Mutating a nanobody against the ribonuclease P protein component

The target is the ribonuclease P protein component from an unclassified Oleiphilus: MTETSDKTFPKSIRLLNAKDYSEVFSSVDIKISTQFFLCLARKRHDTNPRLGIIVAKKNVRLAVNRNRVKRLLRESFRHHKQDIPSYDIVLLAKHSSNQAEAEKISKELQYVWRKLKQKAKS

The starting nanobody, numbered sequentially, is: EVQLVESGGGLVQAGGSLRLSCAASGSTLSDNINRWYRQAPGKQRELVASILPDGSTYYVDSVKGRFTISRDNAENTLYLQMNSLKPEDTAVYYCWDLDLGDGMPKYWGQGTQVTVSS

Folding the sequences together gives this model.
């Protein structure tokens, strides 16, 4: 069992292909909009959540910044997945995330996960 | 102003092929999620194919192996190559663009008619 970046974000917890993303965009069950992110989620019938990340060039122009935001998103998801309900989740980074402090991003992501859990119980 | 202009539709016999085009202005398709939809008479508009910014694609089962979605970044044009056409493929085909910027606005083309005769 390897402990590479692939193991910290393994295939079992991520959206893998265009079909996965397309299905979330076609039927959004929960939408959460924050300062830095738009979260779109579709209910799964499996036991674990999955994450797809979108950091568009028009929102975050520099590749180094896009990679930083993606890294922060993956880290947050991995650390909190026990508390994240079984949904297929697309997180889109807004322009405001571009140079936001890591602590602010982390706190806002914790809010996103908490809000998602609350909305999933309704 | 975003404009999507479809072309390439027409009448074709069963088993034939058509290539639909969607020329975009005001939006960079390669940065976005793009789709082809179709609407047959008396039916709801349905997804046909999707392409993501990374080039990965998705097709509904009824068109897999027969249709190919692609994008030409230099021409800012979305394509749908339709092979082995069947009468049930008869529909108005629509280009669709989801801008991944803030607000995630969606844009539709006007549609192009495809008619497949038996």

All structures and effects here are computer predictions, and none has been confirmed by experiment.

The first variant pairs the nanobody mutations Arg35→Tyr in CDR1 and Ser50→Asn in CDR2, and it underperforms the starting design in silico. Arg35 originally hydrogen bonds to the target's helical Ser22 and Ser26, while Ser50 only grazes that Ser22. The variant cannot be placed reliably, so neither mutation is individually explained.

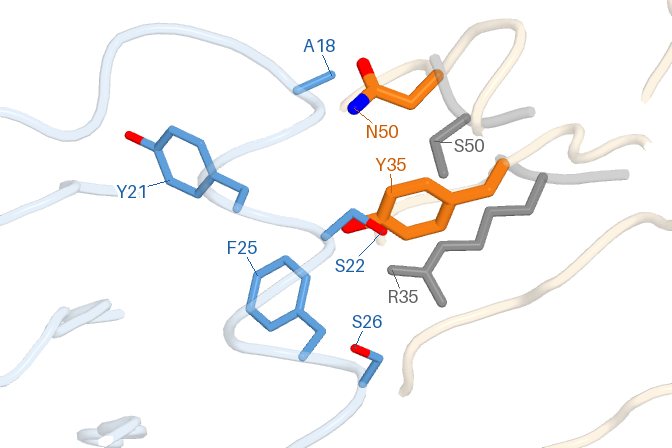
Arg35→Tyr and Ser50→Asn near target Ser22, Phe25 and Ser26, with old side chains gray, new ones orange and target residues blue. Dashes in these pictures mark polar contacts in a single prediction; a bond that most other predictions lack is treated as absent in the text.

With Ser56→Trp in CDR2 and Leu100→Trp in CDR3, computed binding goes down. Ser56 hardly reaches target Ala18, and Leu100 rests against target Leu92. Two bulky rings may be hard to accommodate, but the resulting pose is uncertain.

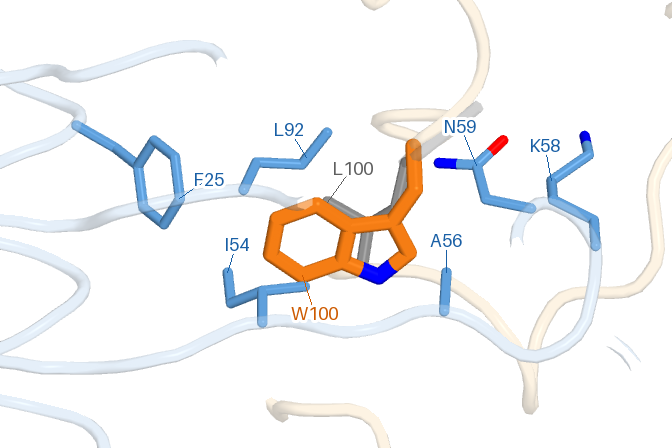
Leu100→Trp, overlaid on the earlier pose, near target Phe25, Ala56 and Leu92.

Leu52→Tyr, Ser56→Leu and Asp102→Gln together are disfavored by the calculation. Leu52, in CDR2, supplies a nonpolar contact with target Ala18 and Tyr21, whereas the other two merely brush the target. Again, no dependable pose emerges.

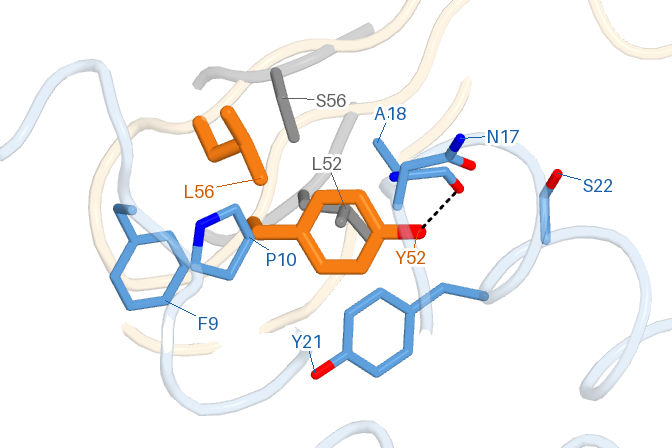
Leu52→Tyr and Ser56→Leu near target Ala18, Tyr21 and Ser22.

Combining Tyr58→Trp in CDR2 with Leu98→Ile in CDR3 is predicted to diminish binding. The nanobody's Tyr58 lies across target Ala18, Lys19 and Ser22, and Leu98 skims target Phe25. Where their replacements sit is unresolved.

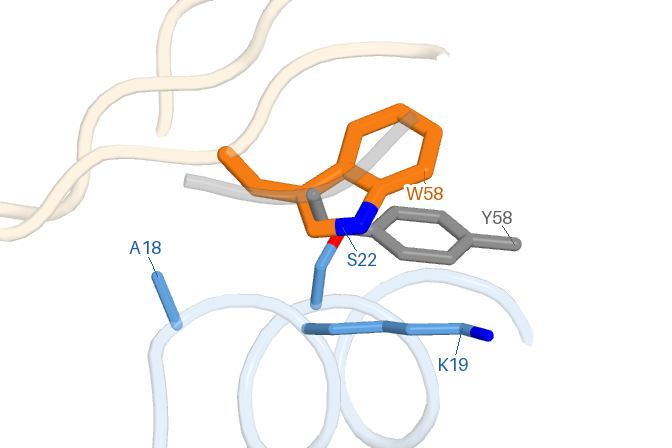
Tyr58→Trp beside target Ala18, Lys19 and Ser22.

Tyr58→Thr, Leu98→Ile and Gly101→Glu also underperform in silico. Threonine offers less surface than tyrosine, and glutamate replaces a flexible glycine near target Lys58 and Asn59. The pose is unreliable, and since both Tyr58 variants include Ile98, neither isolates the tyrosine's role. The starting sequence remains the working design.

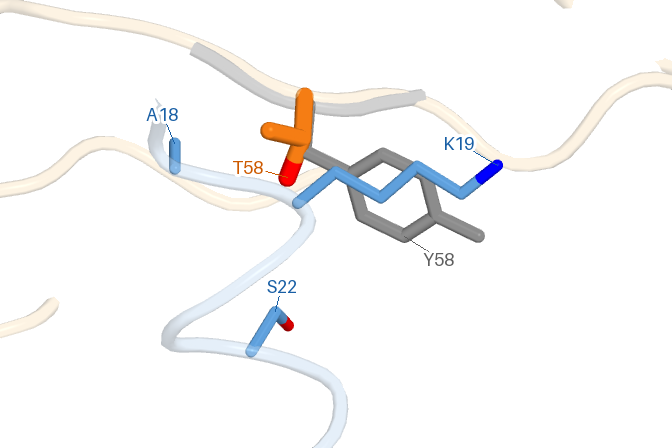
Tyr58→Thr, overlaid on the earlier pose, beside target Ala18, Lys19 and Ser22.

Leu98→Phe with Met104→Phe, both in CDR3, is predicted to boost binding greatly and becomes the working design. Phe98 settles against target Phe25 and Leu40, two residues that Met104 previously touched. Phe104 keeps the methionine's contacts with target Leu38 and Leu92 and adds Lys94, while nanobody Leu100 gains target Ala56. Two rigid rings plausibly cover this hydrophobic patch better, though their contributions cannot be separated.

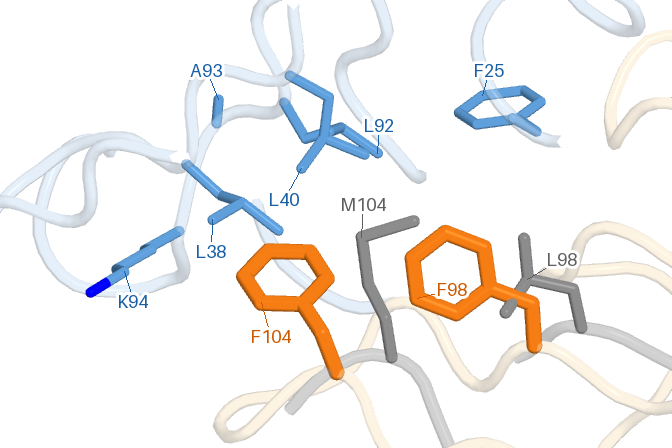
Leu98→Phe and Met104→Phe among target Phe25, Leu38, Leu40, Leu92 and Lys94.

Computed binding goes up with Ile33→Val in CDR1 and Pro53→Asn in CDR2, and both are carried forward. Valine maintains isoleucine's contact with target Phe25. Asn53 lightly touches target Ile54 and Ala56, where proline made no lasting contact. These small differences do not clearly explain the gain.

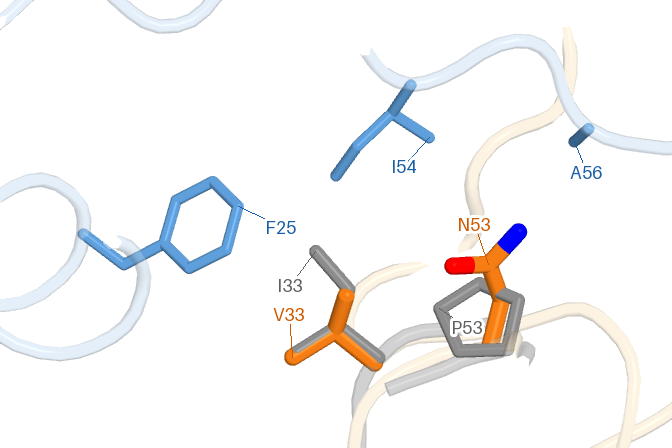
Ile33→Val and Pro53→Asn near target Phe25, Ile54 and Ala56.

Arg35→Tyr plus Asp102→Gln is strongly disfavored by the calculation. Tyr35 leans on target Phe25 but gives up arginine's hydrogen bonds to Ser22 and Ser26. Gln102 loses the bond that aspartate makes to the target's His95 backbone, and Leu100 loses its backbone bond to target Asn59. A new bond from Ser50 to target Ser22 apparently cannot compensate for these polar losses.

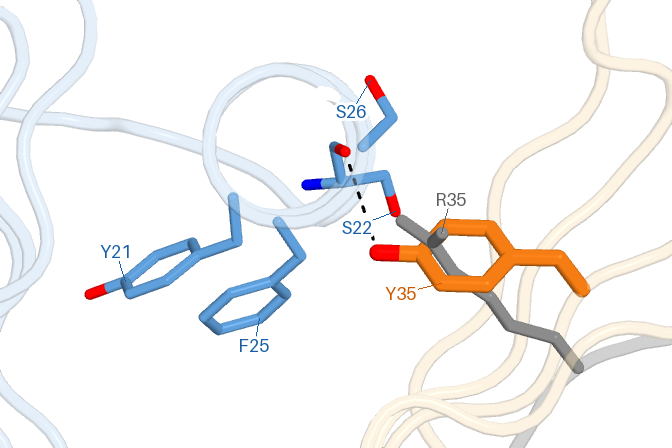
Arg35→Tyr beside target Ser22, Phe25 and Ser26.

For Val33→Phe, Ser50→Asp and Asp99→Val, computed binding drops sharply. Phe33 extends from target Phe25 to Ile54, and Asp50 gains a hydrogen bond to target Ser22. However, uncharged Val99 cannot keep aspartate's salt bridge to target Lys58, and nanobody Asp31 and Asn32 lose contacts with that lysine too. Disruption around the lysine probably outweighs the additions.

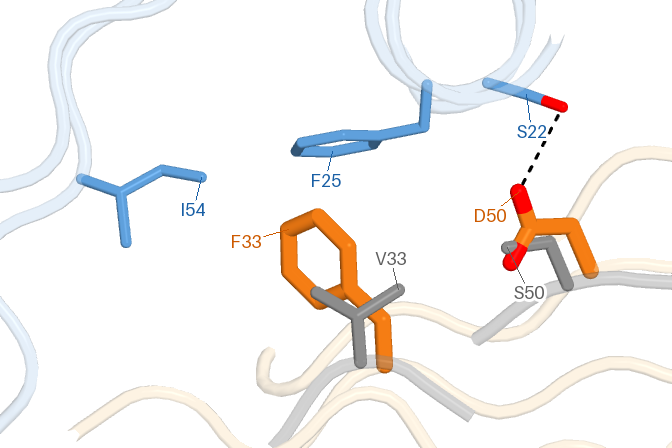
Val33→Phe and Ser50→Asp near target Ser22, Phe25 and Ile54.

The variant with Asn32→Asp, Leu52→Asn and Asp99→Gln underperforms badly in silico. Asp32 turns a hydrogen bond with target Lys58 into a salt bridge, but Gln99 forfeits the existing one, so the charge pair only moves. Meanwhile, polar Asn52 loses leucine's contact with target Tyr21 and scarcely reaches Ala18.

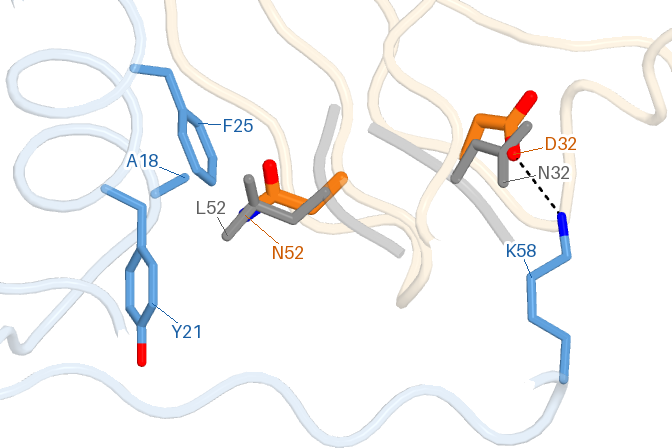
Leu52→Asn and Asn32→Asp with target Ala18, Tyr21 and Lys58.

Asn32→Gly with Phe104→Ile is predicted to diminish binding severely. The mutations remove the side chain that hydrogen bonds to target Lys58 and the ring spanning target Leu38, Leu92 and Lys94. Either could matter, and there is no trustworthy pose to distinguish them.

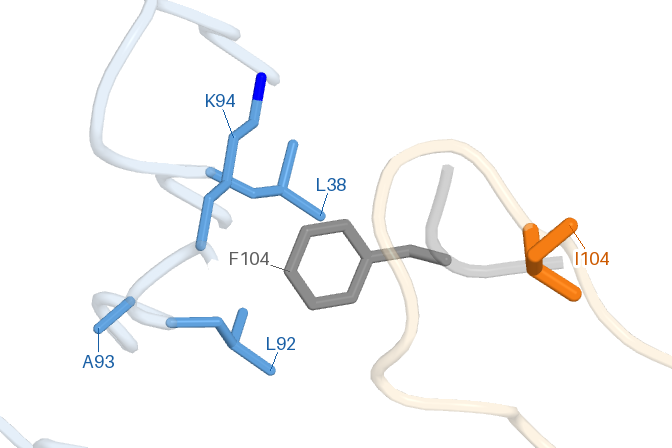
Phe104→Ile, overlaid on the earlier pose, near target Leu38, Leu92 and Lys94.

The calculation heavily disfavors Gly103→Pro with Phe104→Leu. Leu104 retains target Leu38 but loses Leu92 and Lys94, suggesting that reach matters as well as hydrophobicity. Position 103 makes no stable contact either way, although proline could restrict the loop's shape.

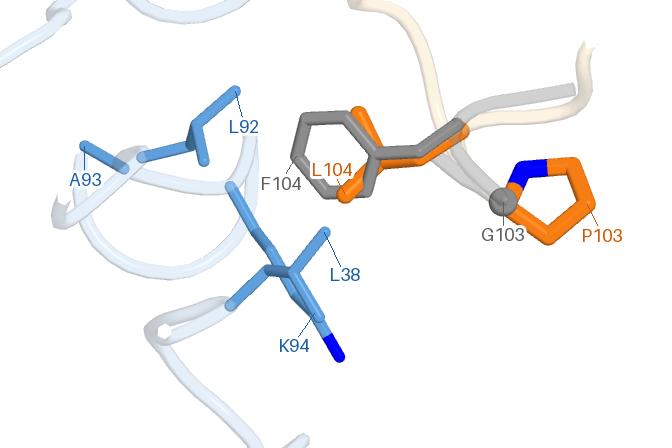
Gly103→Pro and Phe104→Leu near target Leu38, Leu92 and Lys94.

Leu29→Phe, Val33→Ile and Ser50→Asp together outperform the working design in silico and replace it. Asp50 again hydrogen bonds to target Ser22 and fits closely against it, this time with Asp99 retained. The restored Ile33 still meets target Phe25, position 29 has no persistent target contact, and nanobody Asp31 shifts its packing from target Lys58 to Ala56. A carboxylate accepting a bond from the serine is a plausible source of the gain, but it is not tested alone.

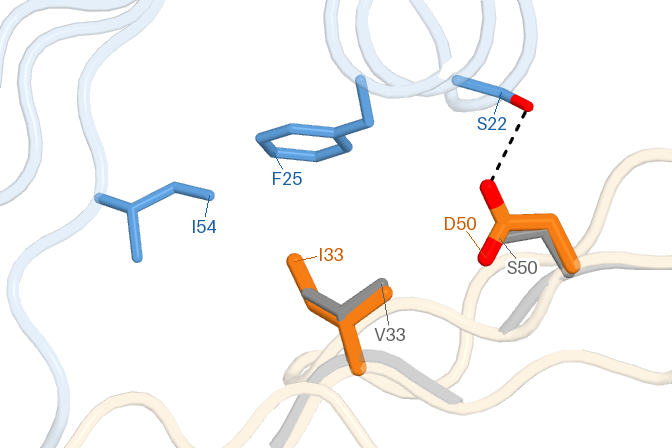
Val33→Ile and Ser50→Asp near target Ser22, Phe25 and Ile54.

Computed binding falls steeply with Asp31→Thr, Asn53→Ser and Gly101→Leu. Asp31, in CDR1, lies along target Ala56 and Lys57 and hydrogen bonds to the backbone of Lys57 and Lys58, whereas Thr31 engages only that Lys58. Ser53 loses a faint contact with target Ile54. New contacts from Leu101 to target Lys58 and from Asp102 to target Lys94 seem a poor exchange for the broader hold on the loop.

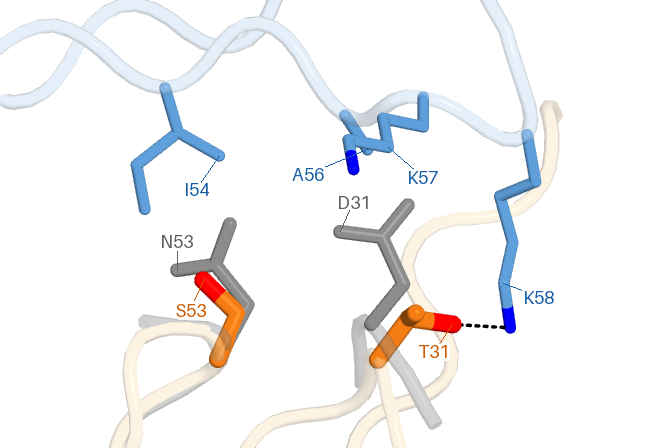
Asp31→Thr and Asn53→Ser beside target Ile54, Ala56, Lys57 and Lys58.

Asp50→Ser and Asn53→Pro, which restore two starting residues, are predicted to diminish binding substantially. Ser50 loses the hydrogen bond to target Ser22, Pro53 no longer brushes target Ile54, and Phe98 loses a contact with target Leu92, although nanobody Thr28 gains a backbone bond to target Lys58. This supports keeping Asp50 and Asn53 together, without showing which matters more.

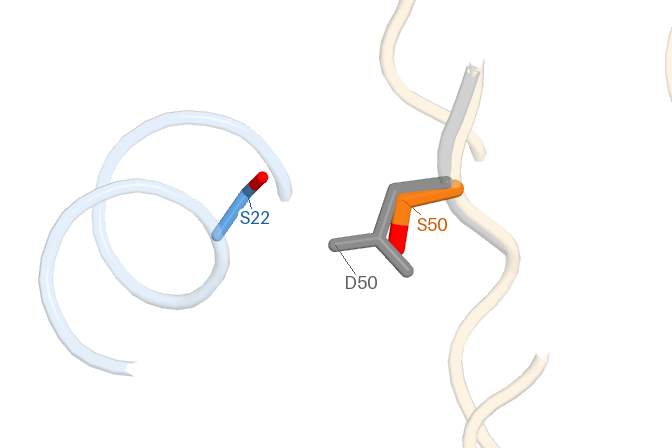
Asp50→Ser beside target Ser22.

Asp50→Glu with Leu52→Val underperforms by a wide margin in silico. Glutamate keeps the charge and still touches target Ser22, but the hydrogen bond disappears, perhaps because the side chain is too long. The shorter Val52 loses target Tyr21 and only grazes Ala18. Even chemically conservative mutations can spoil the fit.

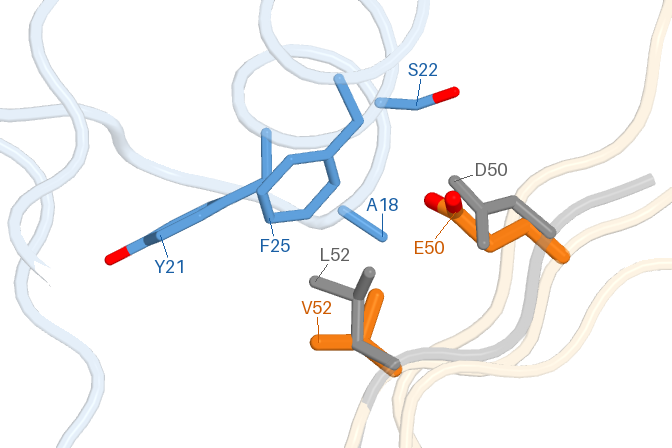
Asp50→Glu and Leu52→Val near target Ala18, Tyr21 and Ser22.

With Leu52→Glu and Phe98→Gly, computed binding goes far down. One puts a charge where leucine meets target Ala18 and Tyr21, and the other removes the ring contacting target Phe25 and Leu92. Lost hydrophobic contact is a reasonable guess, but the variant has no reliable pose.

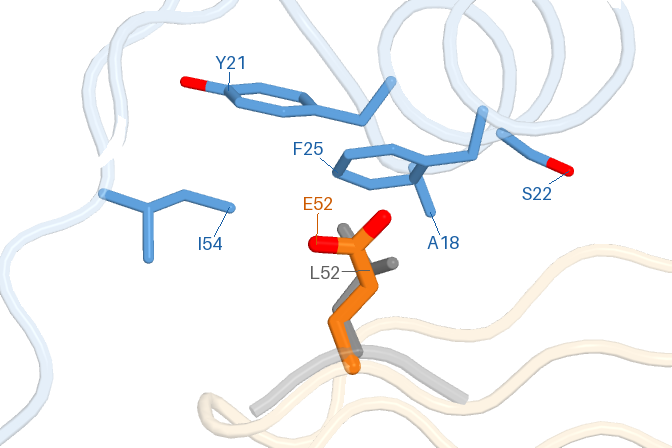
Leu52→Glu, overlaid on the earlier pose, near target Ala18, Tyr21 and Phe25.

The best design overall carries Leu29→Phe, Ser50→Asp, Pro53→Asn, Leu98→Phe and Met104→Phe. It far outperforms the start in silico and has a confidently predicted interface. Its sequence is: EVQLVESGGGLVQAGGSLRLSCAASGSTFSDNINRWYRQAPGKQRELVADILNDGSTYYVDSVKGRFTISRDNAENTLYLQMNSLKPEDTAVYYCWDFDLGDGFPKYWGQGTQVTVSS

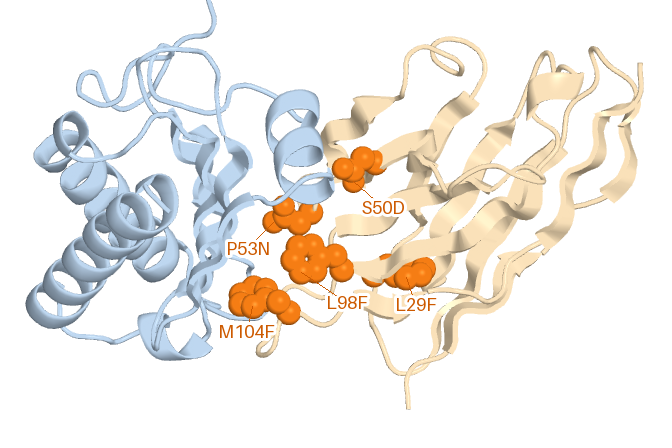
The final complex, with the target pale blue, the nanobody pale orange and side chains differing from the start as orange spheres.

The predictions favor a binder that covers the target's Phe25, Leu38 and Leu92 with hydrophobic side chains: phenylalanines at nanobody positions 98 and 104, plus isoleucine or valine at 33. Along the target helix, they favor Leu52 against Ala18 and Tyr21, Tyr58 across Ala18, Lys19 and Ser22, and hydrogen bonds from Arg35 to Ser22 and Ser26 and from Asp50 to Ser22.

The target's loops appear to call mainly for polar partners. Nanobody Asp31, Asn32 and Asp99 surround the Lys57 and Lys58 segment, Leu100 touches Ala56 and bonds through its backbone to Asn59, and Asp102 bonds to the His95 backbone.

The calculations argue against neutralizing Asp99, shrinking Phe98 or Phe104, replacing Leu52 with something shorter or polar, and trading hydrogen bonds at 31, 35, 50 or 102 for simple contact. Every variant changes several residues at once, so these preferences are inferences from combinations.